# Designing a minibinder against bacterial dihydrofolate reductase

The target is bacterial dihydrofolate reductase, the enzyme that reduces dihydrofolate to tetrahydrofolate.

Target sequence: MVSVSIIVAASENNVIGRGNELVWHIPEDFRYFKEKTSGKPCIMGRKTFQSILDQLGKPLPKRTNIVVTRSDYAHDGAISCHSLDAAINQAKSEQPDEIMICGGQQIYKQALVDGLVDKIYLTRVLETYEGDAFFPELDESLWNKTEERKSQTTSPPCLFQVFEKT

Starting binder, 66 residues: SKEEIIEEIIELIKTLPELIRQLIELLKESIESGGKNNDDEIIEIYFNMIKRIIEKIEAALEELAQ

A model of the two together, with the target as the first chain:
Amino acid sequence: MVSVSIIVAASENNVIGRGNELVWHIPEDFRYFKEKTSGKPCIMGRKTFQSILDQLGKPLPKRTNIVVTRSDYAHDGAISCHSLDAAINQAKSEQPDEIMICGGQQIYKQALVDGLVDKIYLTRVLETYEGDAFFPELDESLWNKTEERKSQTTSPPCLFQVFEKT
Amino acid sequence: SKEEIIEEIIELIKTLPELIRQLIELLKESIESGGKNNDDEIIEIYFNMIKRIIEKIEAALEELAQ
Repeated sequence: MVSVSIIVAASENNVIGRGNELVWHIPEDFRYFKEKTSGKPCIMGRKTFQSILDQLGKPLPKRTNIVVTRSDYAHDGAISCHSLDAAINQAKSEQPDEIMICGGQQIYKQALVDGLVDKIYLTRVLETYEGDAFFPELDESLWNKTEERKSQTTSPPCLFQVFEKT
Repeated sequence: SKEEIIEEIIELIKTLPELIRQLIELLKESIESGGKNNDDEIIEIYFNMIKRIIEKIEAALEELAQ
């Protein structure tokens, strides 16, 4: 049985993005993201993938990048799928133990609404930011916080939280 | 407009100091640990982010010169 996880960094006011850009740059969170996603298929929306290309100049290295889009979008470093379900099936072809959903807002929302997610890795950035993309508030009756660890960084400080289905 | 291009250049330049400071700190931590903190990928990511910002500035300057 393969598990499906969300990985996300969200501010105190649930901001995850502003336009096509990362709102913050936190090395400890980049380390955490790399640790949790390395060697695993990563599913994301087209806007999130474009943001990665804009910031880094390339897809996420050492990970299969799967892009959910209704369009004919194509990129040599990614696999395009027309639905979240198709993307999950594509990810399963690698026989992974965990599939990572890496955003953005519409993909997170769809995954949660469709009941597809078993685990959430949430980096809570302990500041407020202006933004136009948000992570939905989690229903505490459906999600148990099973882990929480303070960051070593204070610029800004964050909490590395793990939520699992009740 | 040329004003919009200039505003873009200014905003891009404003992002560099903090990224450079963070890259320097990552490099110092890597040296102090003898590479044991395993930050090579993250250092590369920061270097690539800075490089991409410089490329965007260059493209905007070329557009402004037209």

The site spans helices and loops, where target His25, Pro27, Phe30 and Leu56 offer packing surfaces bordered by positively charged Arg31, Lys34, Lys58 and Arg63. The binder meets it with two helices and their connecting loop.

All structures and outcomes here are computed, not measured, with each effect judged by comparing predicted interfaces. Every candidate mutates the incumbent, the best binder so far.

## Glutamine 22 to alanine, glutamate 41 to lysine, isoleucine 42 to methionine

Q: How does a candidate fare with these mutations across both helices?

A: It underperforms in silico. In the incumbent, Gln22 hydrogen-bonds to the target's His25 backbone, Glu41 forms salt bridges with target Lys34 and Arg63, and Ile42 rests against target Phe30 and Arg31. The candidate has no reliable placement. Lysine facing positive charges is a plausible cause, though not an isolated one.

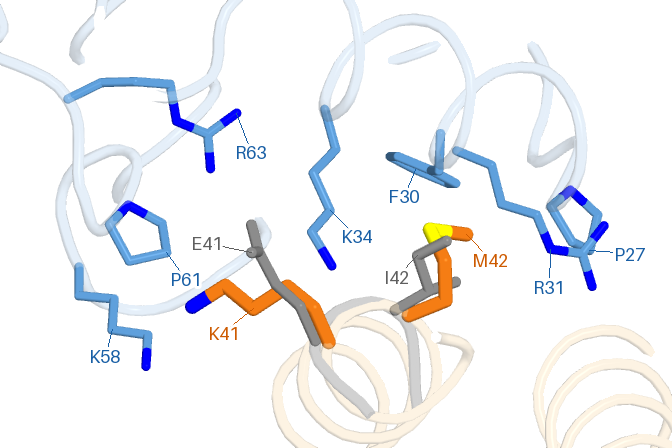
Glutamate 41 to lysine and isoleucine 42 to methionine, overlaid on the earlier pose, with old side chains gray, new ones orange, and target residues including Phe30, Lys34 and Arg63 blue. Here and below, any dashes link polar atoms that lie close in one sampled model; the text counts only contacts that most of the models share.

## Glutamate 44 to histidine, arginine 52 to lysine

Q: What follows from replacing these charged residues on helix 2?

A: The starting design outperforms this candidate in silico. Its Glu44 pairs with target Lys58, and its Arg52 hydrogen-bonds to the target's Asp54 backbone. Histidine lacks the negative charge and lysine has fewer hydrogen-bonding options, so either could explain the candidate's uncertain pose.

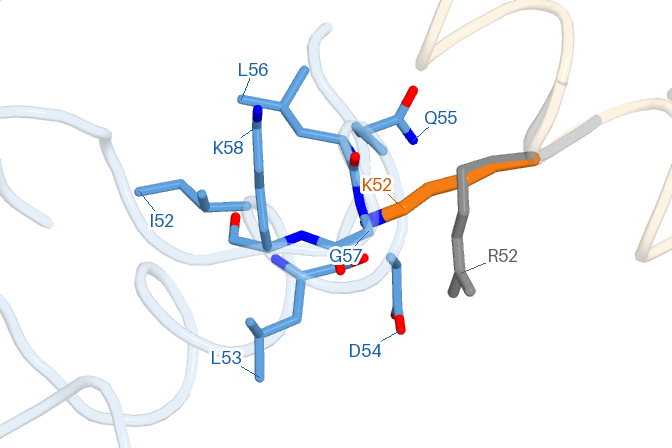
Arginine 52 to lysine, overlaid on the earlier pose, near target Asp54 and Gly57.

## Glutamate 41 to aspartate, glutamate 44 to lysine

Q: What if one acid shortens and another becomes a base?

A: The result underperforms in silico, without a dependable pose. Aspartate may fall short of target Lys34 and Arg63, while the new lysine may repel target Lys58. The starting design stays.

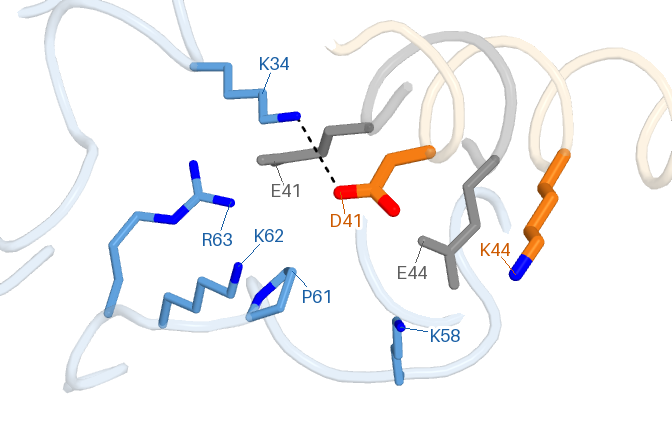
Glutamate 41 to aspartate and glutamate 44 to lysine, with target Lys34, Lys58 and Arg63.

## Glutamate 18 to isoleucine, isoleucine 42 to valine

Q: How does a new branched side chain on each helix compare?

A: This candidate outperforms the incumbent in silico, and both mutations carry forward. Binder Val42 touches target Phe30 and Arg31, as isoleucine did, with one carbon fewer. Position 18 has no consistent target contact before or after, so the contacts do not explain the gain.

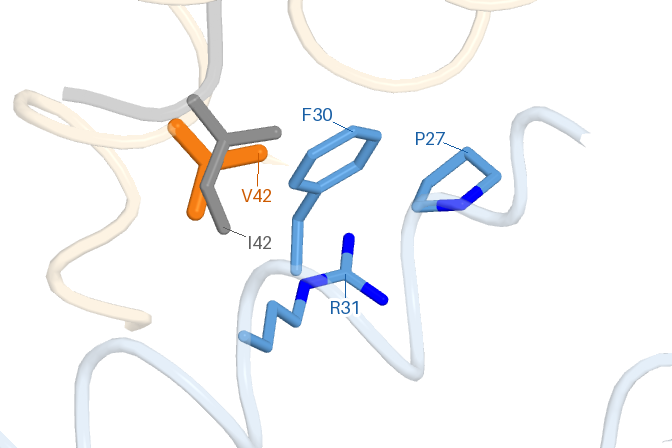
Isoleucine 42 to valine, with target Pro27, Phe30 and Arg31.

## Asparagine 38 to serine, glutamate 41 to glycine

Q: What do smaller residues do where the loop meets helix 2?

A: They underperform by a wide margin in silico, leaving the pose unresolved. The incumbent's Asn38 backbone hydrogen-bonds to target Lys34, while its Glu41 lies against target Lys34 and Pro61 and pairs with Arg63. Glycine offers neither packing nor charge and can loosen a helix, although serine may contribute too.

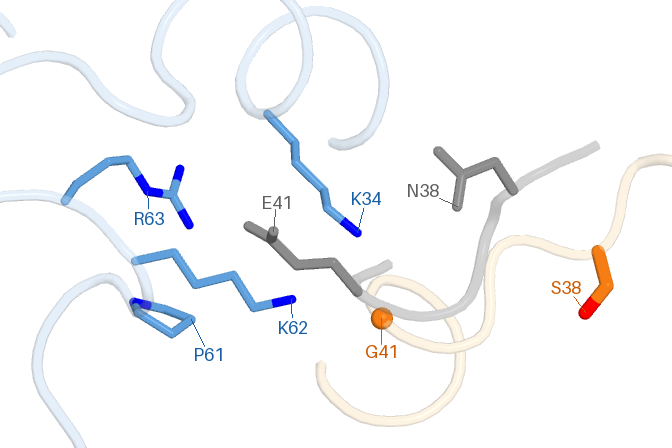
Asparagine 38 to serine and glutamate 41 to glycine, with target Lys34, Pro61 and Arg63.

## Leucine 19 to glutamine, isoleucine 45 to valine

Q: What happens when one hydrophobic residue turns polar and another shrinks?

A: The candidate roughly ties in silico, so the incumbent stays. Binder position 19 loses its contact with target His25, but Val45 reaches target Phe30 and Gln55 as well as Leu56. Elsewhere, binder Asp40 gains a salt bridge to target Lys34 and binder Gln22 loses its hydrogen bond. Gains and losses may cancel.

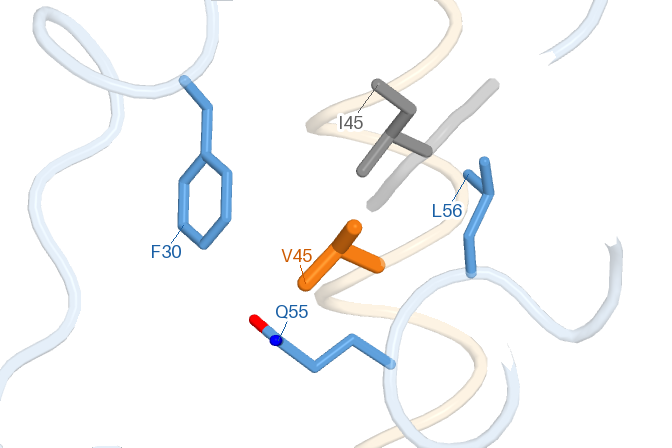
Isoleucine 45 to valine, with target Phe30, Gln55 and Leu56.

## Asparagine 48 to methionine, methionine 49 to asparagine

Q: What comes of swapping these neighbors on helix 2?

A: In silico, the swap underperforms. The incumbent sets Asn48 against target Leu56, and Met49 against target His25 and Phe30. Polar asparagine probably suits those rings less than methionine does, but the candidate's pose is too uncertain to tell.

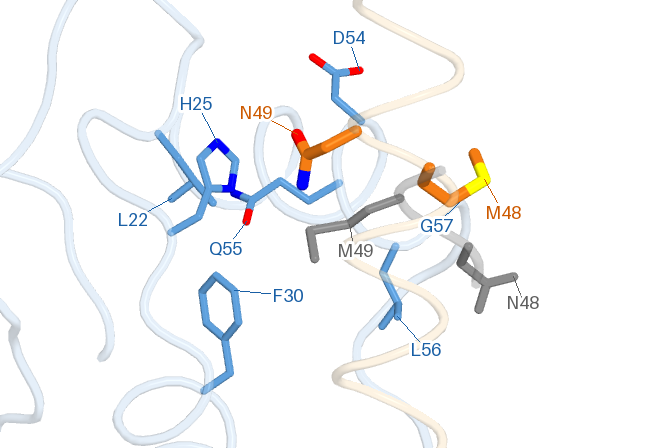
Asparagine 48 to methionine and methionine 49 to asparagine, with target His25, Phe30 and Leu56.

## Glutamate 41 to tryptophan, valine 42 to histidine, arginine 52 to tyrosine

Q: How do aromatic rings along helix 2 fare?

A: This candidate greatly underperforms in silico and cannot be placed reliably. It gives up the acid that pairs with target Arg63, the compact valine against target Phe30, and the arginine that bonds to target Asp54. Crowding and lost polar contacts are both possible causes.

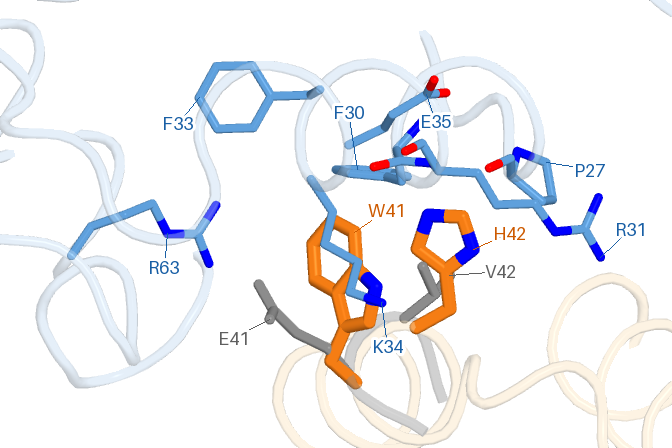
Glutamate 41 to tryptophan and valine 42 to histidine, overlaid on the earlier pose, near target Phe30, Lys34 and Arg63.

## Aspartate 39 to glutamate, glutamate 41 to glutamine

Q: What if a loop acid lengthens and a helix acid becomes an amide?

A: The incumbent far outperforms this candidate in silico. Its Asp39 pairs with target Arg31, and its Glu41 with target Arg63. No trustworthy new pose emerges. Glutamine keeps glutamate's shape, suggesting that charge matters at position 41, though the longer loop residue could also cost something.

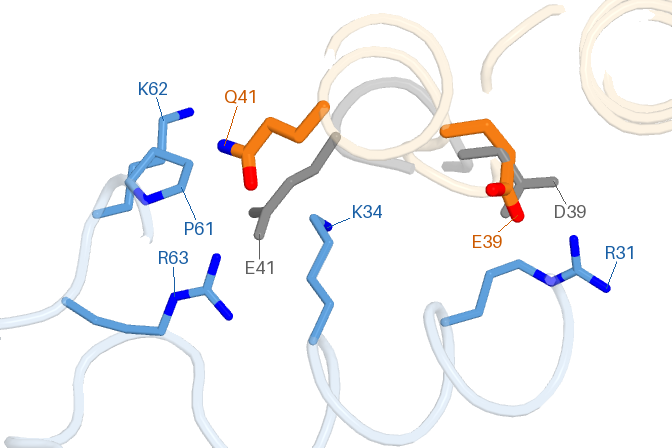
Aspartate 39 to glutamate and glutamate 41 to glutamine, with target Arg31, Lys34 and Arg63.

## Glutamate 44 to leucine, methionine 49 to tryptophan

Q: What does more hydrophobic surface on helix 2 do?

A: The pair outperforms in silico and joins the incumbent. Binder Leu44 trades a salt bridge with target Lys58 for packing against Leu56, while binder Trp49 lies against target His25. Binder Asp40 gains a salt bridge to target Lys34, although binder Leu19 and Gln22 lose contacts. Burying more nonpolar surface may explain the gain, but neither mutation is tested alone.

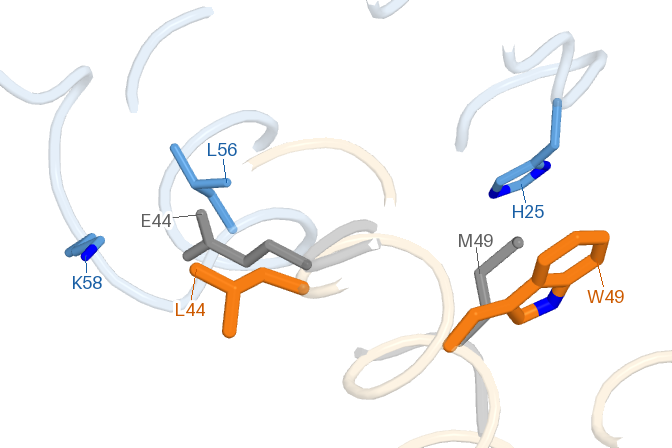
Glutamate 44 to leucine and methionine 49 to tryptophan, with the old binder overlaid on the new pose, near target His25, Leu56 and Lys58.

## Asparagine 38 to aspartate, arginine 52 to methionine

Q: How does adding a loop acid while removing a helix base compare?

A: The combination underperforms in silico. Binder Asp38 forms a salt bridge with target Lys34, but methionine cannot keep arginine's hydrogen bond to the target's Asp54 backbone, and binder Leu26 leaves target Pro27. In this setting, the losses apparently outweigh the new charge pair.

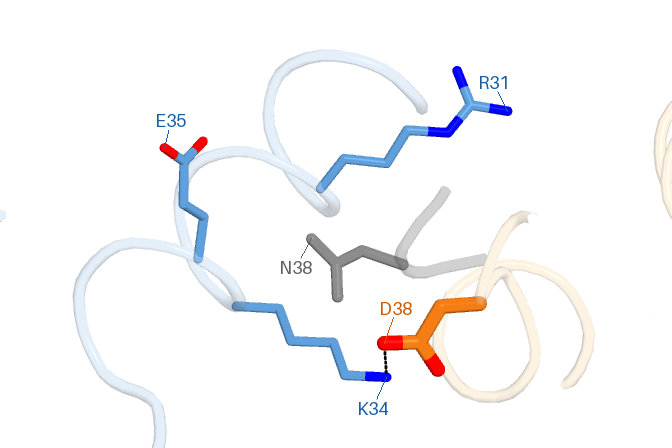
Asparagine 38 to aspartate, with target Arg31, Lys34 and Glu35.

## Asparagine 48 to arginine, arginine 52 to leucine

Q: What if arginine sits one helical turn earlier?

A: The candidate underperforms heavily in silico, with no settled pose. The incumbent's Asn48 hydrogen-bonds to the target backbone at Gln55 and Leu56, and its Arg52 does so at target Asp54. Arginine may be too long to replace the amide, and leucine's side chain cannot hydrogen-bond.

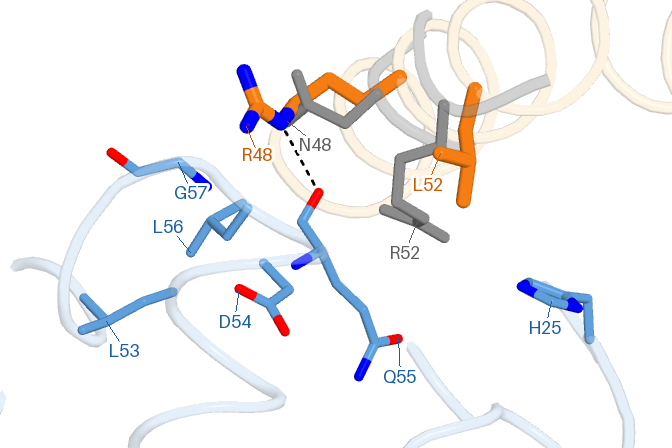
Asparagine 48 to arginine and arginine 52 to leucine, with target Asp54, Gln55 and Leu56.

## Asparagine 38 to leucine, valine 42 to phenylalanine

Q: What is the effect of nonpolar bulk in and beside the loop?

A: It underperforms sharply in silico. The incumbent's Asn38 lies against target Arg31 and Lys34, and its Val42 against target Pro27 and Phe30. Leucine may suit the charged surroundings poorly and phenylalanine may not fit, though there is no reliable pose to check.

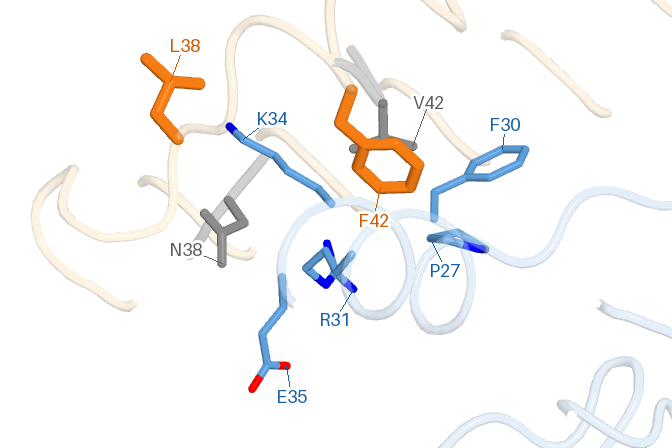
Asparagine 38 to leucine and valine 42 to phenylalanine, with target Pro27, Phe30 and Lys34.

## Glutamate 7 to lysine, glutamate 11 to lysine, lysine 56 to glutamate

Q: How do these charge reversals on the helices fare?

A: They perform about level with the incumbent in silico and are not kept. Binder positions 7 and 11 make no lasting target contact in either form. Binder position 56 loses its salt bridge to target Glu21, which appears dispensable in this combination.

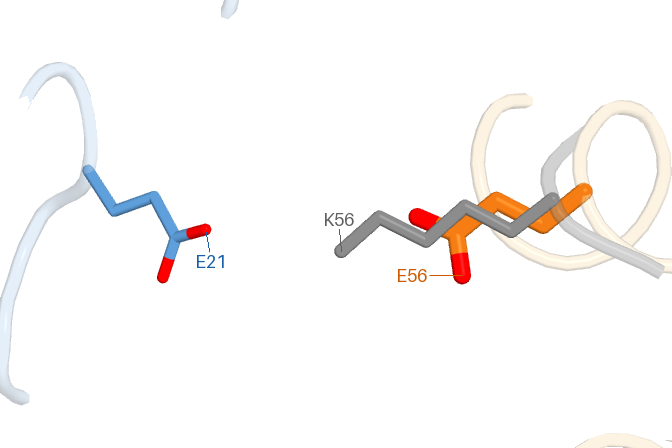
Lysine 56 to glutamate, with target Glu21.

## Valine 42 to leucine, asparagine 48 to aspartate

Q: What follows when two helix 2 residues become close chemical relatives?

A: The candidate falls far behind in silico, and its placement is uncertain. Leucine may fit target Pro27 and Phe30 less well than compact valine. Aspartate cannot donate hydrogen bonds as asparagine does, which could disrupt contact with the target backbone at Gln55 and Leu56.

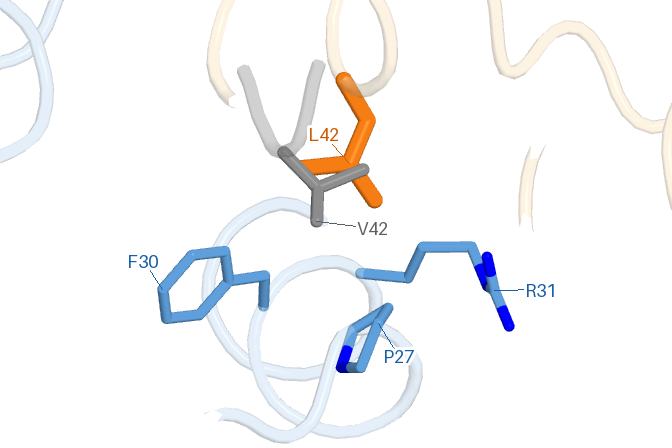
Valine 42 to leucine, with target Pro27, Phe30 and Arg31.

## Glutamate 29 to valine, tyrosine 46 to threonine

Q: What does a smaller, branched residue on each helix do?

A: Together they underperform in silico. Binder Thr46 still touches and hydrogen-bonds to target His25, but lacks tyrosine's contact with Pro27. Binder Val29 gives up the salt bridge to target Arg31, a plausible cost that cannot be separated from threonine's effect.

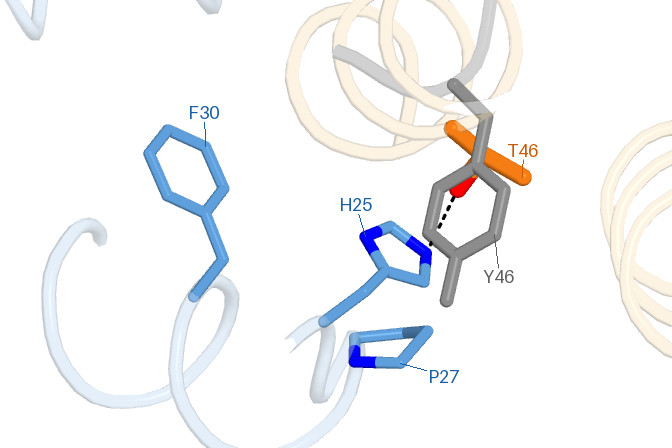
Tyrosine 46 to threonine, with target His25, Pro27 and Phe30.

## Asparagine 38 to aspartate, tyrosine 46 to alanine, arginine 52 to methionine

Q: What happens when an earlier pair of mutations returns with alanine at position 46?

A: The candidate far outperforms the incumbent in silico, and all three mutations carry forward. Binder Asp38 makes a salt bridge and a backbone hydrogen bond with target Lys34, while binder Ala46 and Met52 only graze the target. The pose shifts, bringing binder Ile18 against target Ser155 and binder Leu19 against target His25 and Pro27, while some other contacts lapse.

The other two mutations underperformed without it, so alanine makes the difference in this background. Removing the tyrosine ring probably lets the binder settle differently.

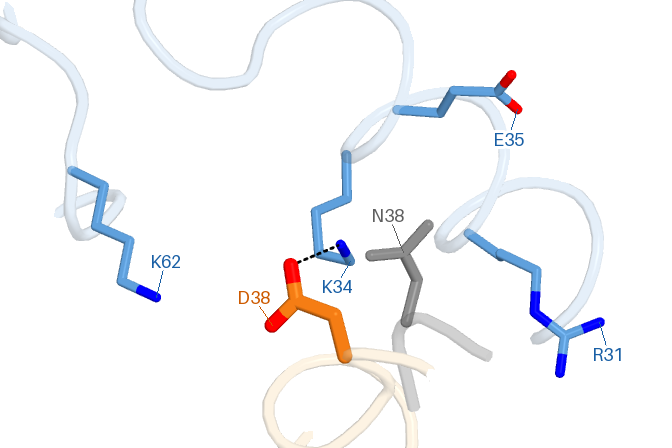
Asparagine 38 to aspartate, with target Arg31, Lys34 and Lys62.

## Aspartate 38 to alanine, aspartate 39 to glutamate, lysine 56 to leucine

Q: What if two charges disappear and a loop acid lengthens?

A: In silico, this underperforms by a large margin. Binder Glu39 still pairs with target Arg31, and binder Ala38 keeps the backbone hydrogen bond, but the salt bridges to target Lys34 and Glu21 vanish. Helix 1 also loses contact with target Thr153 and Ser155, suggesting a wider disturbance.

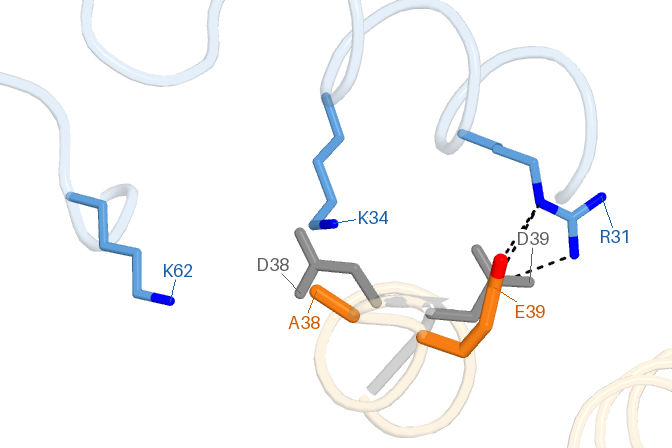
Aspartate 38 to alanine and aspartate 39 to glutamate, with target Arg31, Lys34 and Lys62.

## Glutamine 22 to tryptophan, leucine 44 to tyrosine

Q: How does a new aromatic residue on each helix compare?

A: The incumbent outperforms it by far in silico. Binder Trp22 stays against target Pro27 but loses glutamine's hydrogen bond to Thr153. Binder Tyr44 touches target Gln55 and Leu56, while binder Val42 loses target Pro27 and Arg31. The larger rings may hinder close packing.

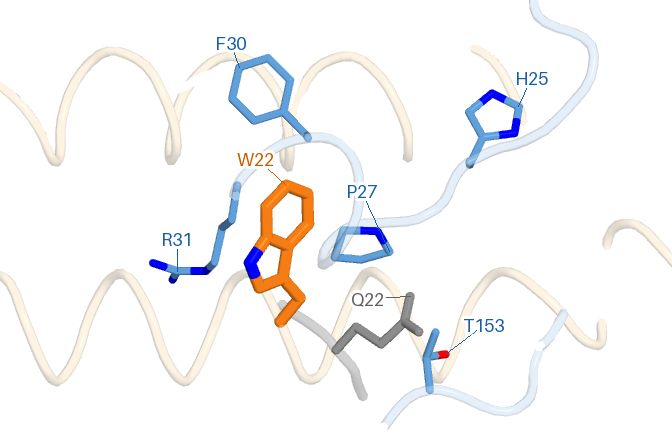
Glutamine 22 to tryptophan, with target His25, Pro27 and Thr153.

## The final design and what this target wants

The best design combines glutamate 18 to isoleucine, asparagine 38 to aspartate, isoleucine 42 to valine, glutamate 44 to leucine, tyrosine 46 to alanine, methionine 49 to tryptophan and arginine 52 to methionine. It far outperforms the start in silico, with a confidently predicted interface.

Final sequence: SKEEIIEEIIELIKTLPILIRQLIELLKESIESGGKNDDDEVILIAFNWIKMIIEKIEAALEELAQ

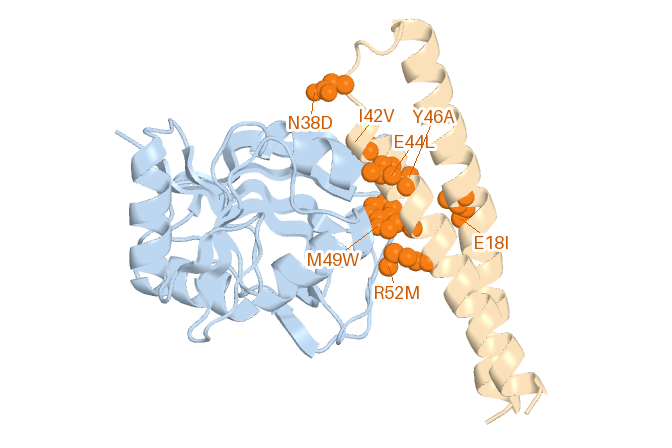
The final complex, with the target pale blue, the binder pale orange, and side chains that differ from the start as orange spheres.

The predictions favor a hydrophobic face on helix 2: compact Val42 against target Pro27 and Phe30, Leu44 and Ile45 against target Leu56, and Trp49 across target Leu22, His25, Ile26 and Pro27. They favor a small alanine at binder position 46, at least alongside Asp38 and Met52.

Around that face, they favor acids, with binder Glu29 and Asp39 meeting target Arg31, binder Asp38 meeting target Lys34, and binder Glu41 meeting target Arg63. The binder's amides Gln22 and Asn48 supply hydrogen bonds to target Thr153 and the Gln55 backbone.

The predictions disfavor replacing binder Glu41 or Asn48, enlarging Val42, and adding rings at positions 22 and 44 together. Because the mutations come in groups, these preferences for individual positions remain inferences.